Biochemist: The site on this DUF4142 domain-containing protein from Methylobacterium mixes greasy helical surface with charged and polar side chains. How does a minibinder cover the first while accommodating the rest?

The target is: MTPRLCCSFSFWPLTRCVLGVSPLLICATPPASFAQPAQLAAKDGSTKALDAATFIRLAHSSAAVQARAAELAATRDTRSEAKVYAHRMVEFRREQLSRLEAAARDEKVDIPKQLEMEHRAIFENLEPLDHLELTRRYAEFQVQALEQEIEIYDRAAKAADERMRRLAAEISPDLRRYLDEARAIQIASRP

The starting binder is: MKEIKEEDLKEVFRIRERKAERGEISDEEVEEFFILLMFLYISPSVSDELKEQARRIWRRILRS

Modelled complex:
Amino acid sequence: MTPRLCCSFSFWPLTRCVLGVSPLLICATPPASFAQPAQLAAKDGSTKALDAATFIRLAHSSAAVQARAAELAATRDTRSEAKVYAHRMVEFRREQLSRLEAAARDEKVDIPKQLEMEHRAIFENLEPLDHLELTRRYAEFQVQALEQEIEIYDRAAKAADERMRRLAAEISPDLRRYLDEARAIQIASRP
Amino acid sequence: MKEIKEEDLKEVFRIRERKAERGEISDEEVEEFFILLMFLYISPSVSDELKEQARRIWRRILRS
């Protein structure tokens, strides 16, 4: 019974192994640390990680998870507003995924298949819900997931890569429209 | 039982946030955190407090 919840320690141990090594036996630790603005030098180059490859992978992952959740909501006994929304979302995500996969080919970005397995495990938490709980949970998930998805598209709209900017300009308006609809379903599904 | 301790997750979140602020977070770590968020959103047992903390950290990762 292990929720694959990031494994809690999936990358935790790797960052700690270094401390076990005893370079601390070195007796000469001059305060040359005052000459260590090198820690400051690392602040700039490593954080802007949302390049084209990263954007495409994140956008594809989000679209794939949401497509699977929408397929579930469209085929199960959800409330009619959510079911109509989910049917439209399935079609939208199919088109979005096709465009992202074309962009991945053009940018030579590898989309790992094992993310698909993790997405399946994630959405299985929706499958055992009954129709009312499924509707409410799906709408709540949609709001949260679309807000997160829009944030990466907002970053892509300002990217140096023209293809990323074009994708964001074409897709983001639809995401915002769906977010408004998801919020309305969420409100209507409250007890 | 549900012994995934929220305090342990909060500590993982703080470590990732500090790495992002220092420019030390890798693209792979950003991708893994994004996937974790999707898992948290879909999980009915995760507290709203934890989800909100994760969203705040994600926004800092995006801004840095």
């Amino acid at each position: 019974m292990t929720p694959r919840l990031c494994c809690s320690f999936s990358f935790w141990p790797l960052t700690r192994c270094v401390l076990g090594v005893s370079p601390l036996l070195i007796c000469a630790t001059p305060p040359a640390s005052f000459a260590q603005p090198a820690q400051l030098a690392a602040k700039d180059g490593s954080t802007k990680a949302l390049d084209a490859a990263t954007f495409i992978r994140l956008a594809h992952s989000s679209a794939a998870v949401q497509a699977r959740a929408a397929e579930l909501a469209a085929t199960r006994d959800t409330r009619s507003e959510a079911k109509v929304y989910a049917h439209r979302m399935v079609e939208f995500r199919r088109e979005q995924l096709s465009r992202l996969e074309a962009a991945a080919r053009d940018e030579k970005v590898d989309i790992p298949k094992q993310l698909e397995m993790e997405h399946r495990a994630i959405f299985e938490n929706l499958e055992p819900l009954d129709h009312l709980e499924l509707t409410r949970r799906y709408a709540e998930f949609q709001v949260q997931a679309l807000e997160q998805e829009i944030e990466i598209y907002d970053r892509a709209a300002k990217a140096a890569d023209e293809r990323m900017r074009r994708l964001a300009a074409e897709i983001s308006p639809d995401l915002r429209r769906y977010l408004d609809e998801a919020r309305a379903i969420q409100i209507a599904s409250r007890p | 039982m549900k012994e995934i301790k929220e305090e342990d997750l909060k500590e993982v979140f703080r470590i990732r946030e500090r790495k992002a602020e220092r420019g030390e977070i890798s693209d792979e770590e950003v991708e893994e955190f994004f996937i974790l968020l999707m898992f948290l959103y879909i999980s009915p047992s995760v507290s709203d407090e934890l989800k909100e903390q994760a969203r705040r950290i994600w926004r800092r990762i995006l801004r840095s």

Structural biologist: It starts with its second and third helices. Binder Phe34, Met38 and Ile42 meet target Leu58, Val65 and Ile122 respectively, while binder Glu31 and Arg59 form salt bridges with target Arg57 and Glu151. All structures and binding effects here are computed guesses, presumably reasonable but not measured.

Biochemist: Does L36W improve binding, or is it a liability?

Structural biologist: Neither; it's predicted to be neutral. Leu36, in the binder's second helix, has no stable partner. Tryptophan reaches target Trp12 and the binder shifts, without apparent benefit. The starting design remains the incumbent, our best so far.

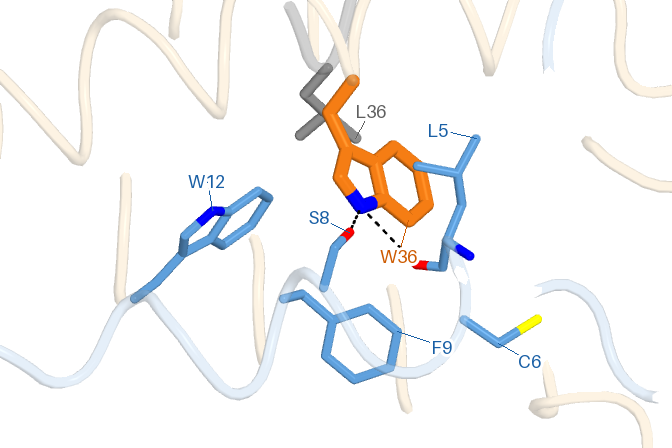
L36W near target Leu5, Phe9 and Trp12, with the old side chain gray, the new one orange and target residues blue. These views use one predicted model apiece and draw its polar contacts as dashes; only those that persist from model to model count as bonds in the text.

Biochemist: Does E31K+R63Q reduce the binder's affinity?

Structural biologist: Yes, predicted affinity decreases. Binder Lys31 still lies against target Arg57 and Leu58, but the salt bridge is gone, and like charges may repel. Binder position 63 only grazes target Arg155 either way. I suspect the charge reversal, though it isn't isolated. The incumbent stays.

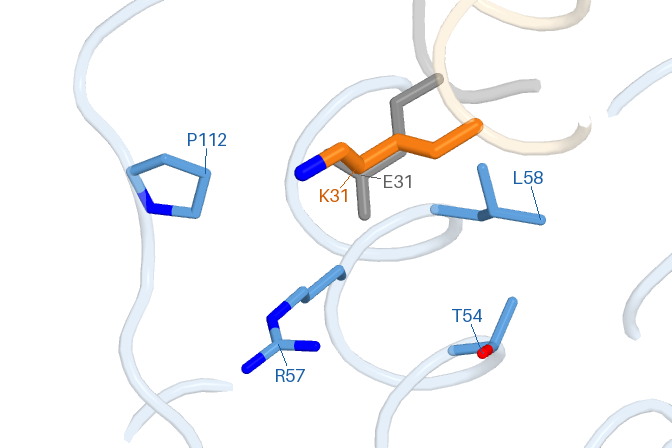
E31K beside target Thr54, Arg57 and Leu58.

Biochemist: I'm worried L9G+R16Q might wreck binding. Should I be?

Structural biologist: No, it seems to leave modelled binding alone. Both positions are in the binder's first helix, without lasting target contacts before or after. Neither replacement is kept.

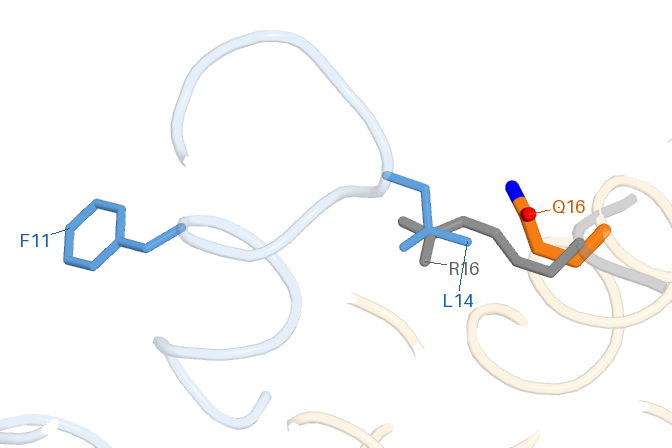
R16Q with target Phe11 and Leu14.

Biochemist: Explain what M38N+I61E does to binding.

Structural biologist: It leaves predicted binding about unchanged. Binder Met38 nestles against target Val65, Phe141 and Ala145, which the shorter, polar asparagine only brushes. Binder position 61 stays peripheral. New contacts in the shifted complex, including some with target Ala121, may compensate. The incumbent stands.

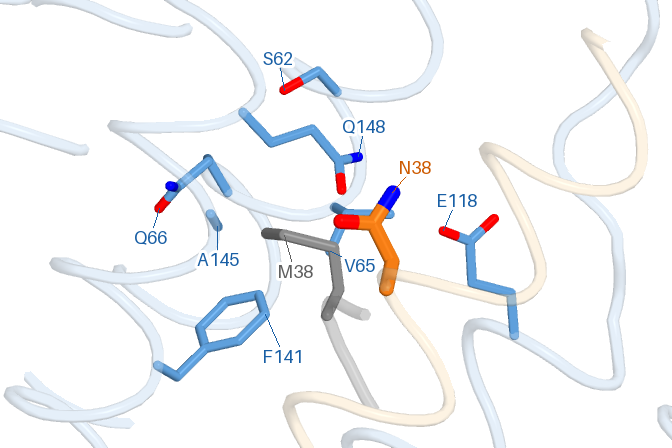
M38N among target Val65, Phe141, Ala145 and Gln148.

Biochemist: Is E31Q+I42K an improvement or a liability?

Structural biologist: Neither, by the prediction, so it isn't adopted. Binder Gln31 moves to target Ser61, and binder Asp27 takes over the salt bridge to Arg57. Binder position 42 leaves the hydrophobic target residues Ile122, Leu126 and Phe141 for Glu140 and Gln144, more suitable company for lysine. That rearrangement may offset the losses.

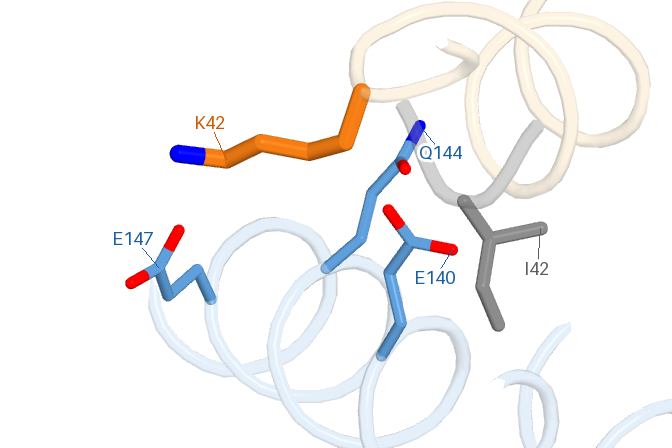
I42K near target Glu140, Gln144 and Glu147, with the old binder overlaid on the new pose.

Biochemist: Does F34H+P44R reduce affinity?

Structural biologist: No, computed affinity increases. Binder His34 keeps phenylalanine's contacts with target Leu58 and Ser62, trades Ile152 for Ser61, and hydrogen-bonds to Gln148. A polar ring plausibly suits this partly polar patch. Arg44, in a binder loop, just skims target Arg137, much as proline does. I can't divide the credit, and both replacements enter the new incumbent.

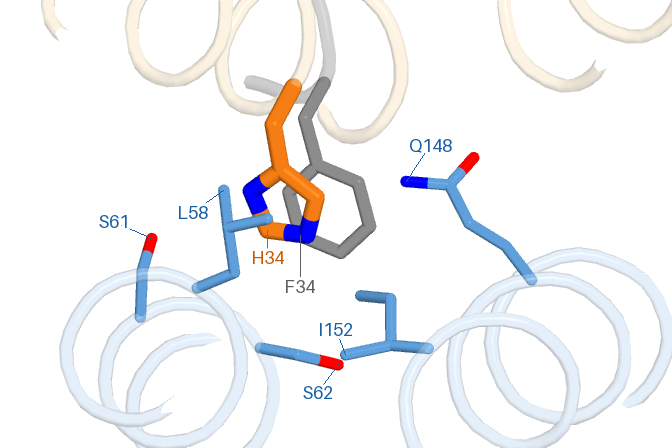
F34H among target Leu58, Ser61, Ser62, Gln148 and Ile152.

Biochemist: Should I worry that R22M+E29K might wreck binding?

Structural biologist: Yes, binding is predicted to worsen, and the candidate is dropped. Binder position 22, in the first helix, has no regular partner either way, while Lys29, in the second, gains only a glancing touch of target Val21. The binder shifts, but the contacts don't explain the decline.

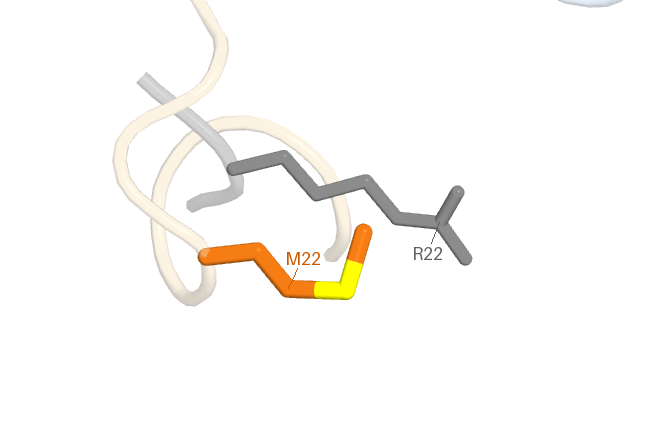
R22M, with no target residue near enough to draw.

Biochemist: Explain what R55L does.

Structural biologist: It severely impairs predicted binding. Arg55, in the binder's third helix, forms a salt bridge with target Glu147. Leucine is shorter and uncharged, and finds no stable contact instead, which probably accounts for the loss. The incumbent keeps arginine.

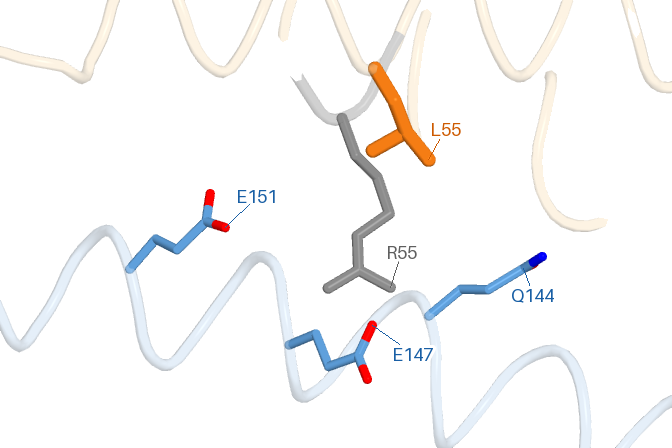
R55L near target Gln144, Glu147 and Glu151.

Biochemist: Does F39M improve binding, or is it a liability?

Structural biologist: It's predicted to improve binding. In the incumbent's second helix, Phe39 has no consistent partner, whereas methionine rests against target Glu118. A flexible chain may fit where a rigid ring can't. Binder His34 also gains a hydrogen bond to target Ser61, while binder Asp27 loses one to Thr54. This candidate becomes the incumbent.

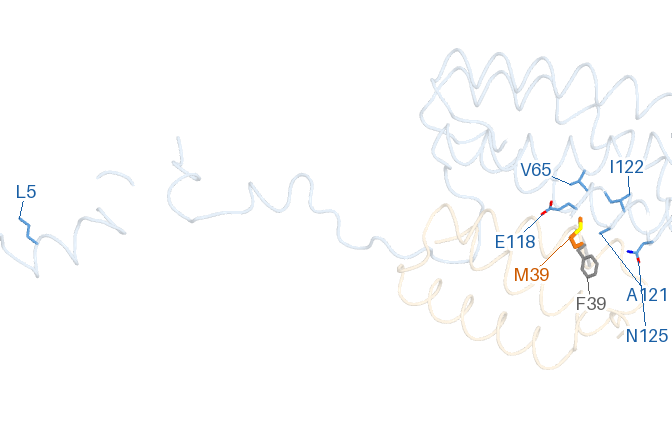
F39M near target Glu118, Ala121 and Ile122.

Biochemist: Does I35R+Y41L lower affinity for the target?

Structural biologist: No, predicted affinity rises, and both second-helix replacements carry forward. Binder Arg35 keeps isoleucine's contact with target Glu118 and adds a salt bridge to it. Binder Leu41 retains target Phe141 and Gln144, giving up tyrosine's contact with Ala145 and hydrogen bond to Gln148. Binder Met39 also spreads onto target Met117 and Ala121, while binder Arg59 loses its salt bridge. The new charge pair may drive the gain, but neither replacement appears alone.

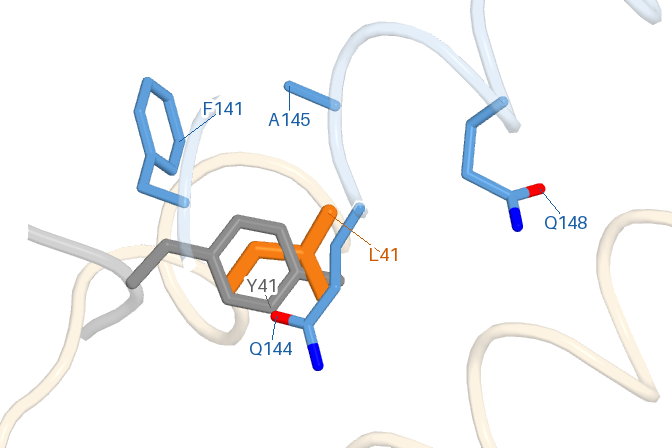
Y41L beside target Phe141, Gln144, Ala145 and Gln148.

Biochemist: I'm uneasy about D8G+L62M. Should I be?

Structural biologist: No, binding is expected to hold steady. Binder position 8 stays off the interface. In the third helix, Met62 does what leucine does, touching target Glu151 and Ile152 with a backbone hydrogen bond to Arg155. The incumbent is unchanged.

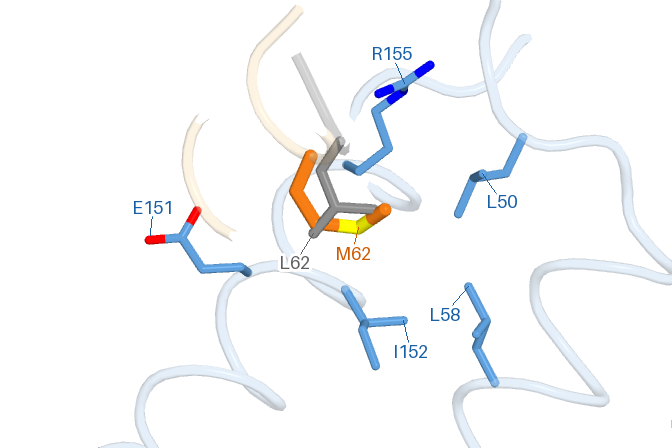
L62M near target Glu151, Ile152 and Arg155.

Biochemist: Tell me what R59K+L62M does to binding.

Structural biologist: It leaves computed binding much the same. Binder Lys59 preserves the positive charge and the contact with target Glu151. Met62 again packs like leucine, although the backbone hydrogen bond to target Arg155 passes to binder Ile61. Neither conservative replacement is retained.

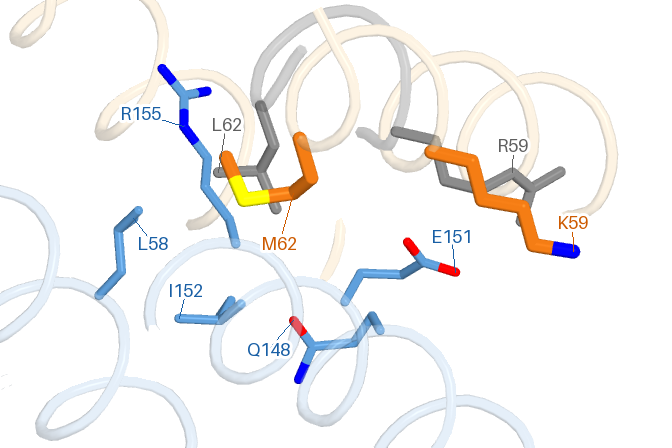
R59K+L62M with target Glu151, Ile152 and Arg155.

Biochemist: Does V30I help, or is it a liability?

Structural biologist: Neither; it's modelled as neutral. The extra carbon, in the binder's second helix, turns a faint touch of target Leu58 into proper packing, but binder Met39 loses target Ala121. These may cancel, and Val30 stays.

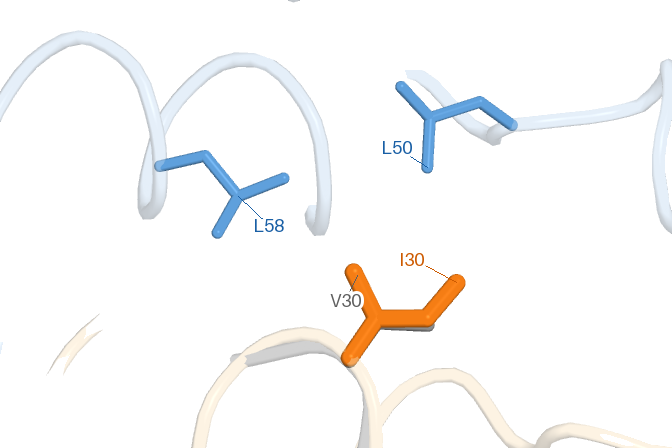
V30I beside target Leu50 and Leu58.

Biochemist: Does R55L reduce the present incumbent's affinity?

Structural biologist: No, this time predicted affinity seems steady. The salt bridge to target Glu147 disappears again, but here both arginine and leucine lie against target Gln144. That remaining contact, or support from the intervening replacements, may make the bridge dispensable. With no gain, the incumbent keeps Arg55.

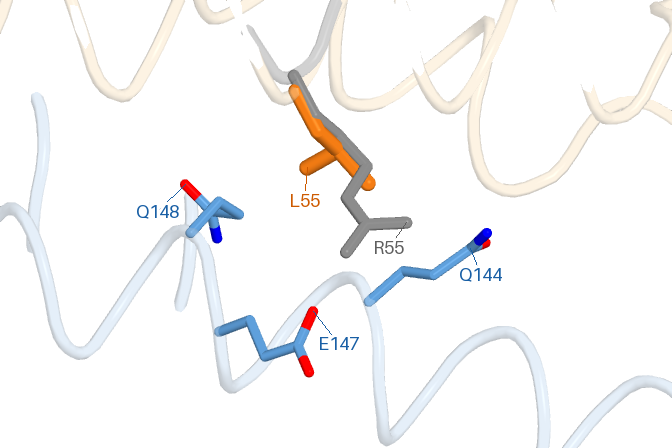
R55L near target Gln144, Glu147 and Gln148.

Biochemist: I'm worried I15A+I42A might wreck binding. Should I be?

Structural biologist: No, predicted binding hardly moves. Binder position 15 has no settled target contact. Binder Ala42 loses isoleucine's reach to target Leu126 and Phe141, but keeps Ala121 and Ile122 and gains a backbone hydrogen bond to Arg137, which may suffice. The candidate isn't adopted.

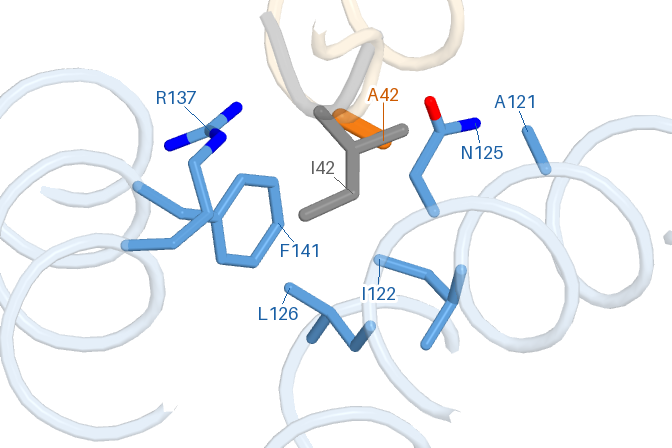
I42A among target Ala121, Ile122, Leu126, Arg137 and Phe141.

Biochemist: Which design comes out best overall?

Structural biologist: The one carrying F34H+I35R+F39M+Y41L+P44R. It's predicted to bind far better than the starting design, with a confidently modelled interface.

Its sequence is: MKEIKEEDLKEVFRIRERKAERGEISDEEVEEFHRLLMMLLISRSVSDELKEQARRIWRRILRS

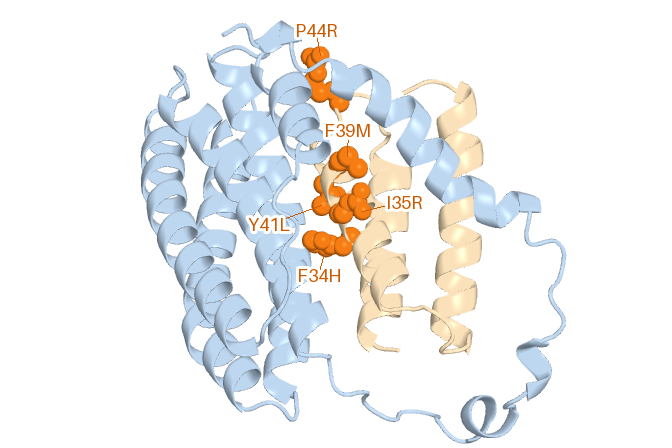
The final complex, with the target pale blue, the binder pale orange and side chains that differ from the start as orange spheres.

Biochemist: So what does this target want from a binder?

Structural biologist: The predictions favor a second helix with nonpolar side chains on the target's greasy surface: binder Met38, Leu41 and Ile42 around target Phe141, and flexible Met39 across target Met117, Glu118 and Ala121. Alongside them go a polar ring, binder His34, by target Ser61 and Ser62, and complementary charges, binder Glu31 and Arg35 facing target Arg57 and Glu118. Binder Arg44 ends up against target Asn125, Leu129 and Arg137. Of the retained replacements, only Met39 shows its predicted benefit alone.

On the binder's third helix, bulky Trp58 and Leu62 cover target Ile152, and Arg55 pairs with target Glu147. The predictions argue against removing that arginine where nothing compensates and, more tentatively, against a positive charge at binder position 31. Positions 38 and 42 tolerate smaller or polar residues in these paired replacements, while extra hydrophobic bulk at 30 or 36 adds contact without improving predicted binding.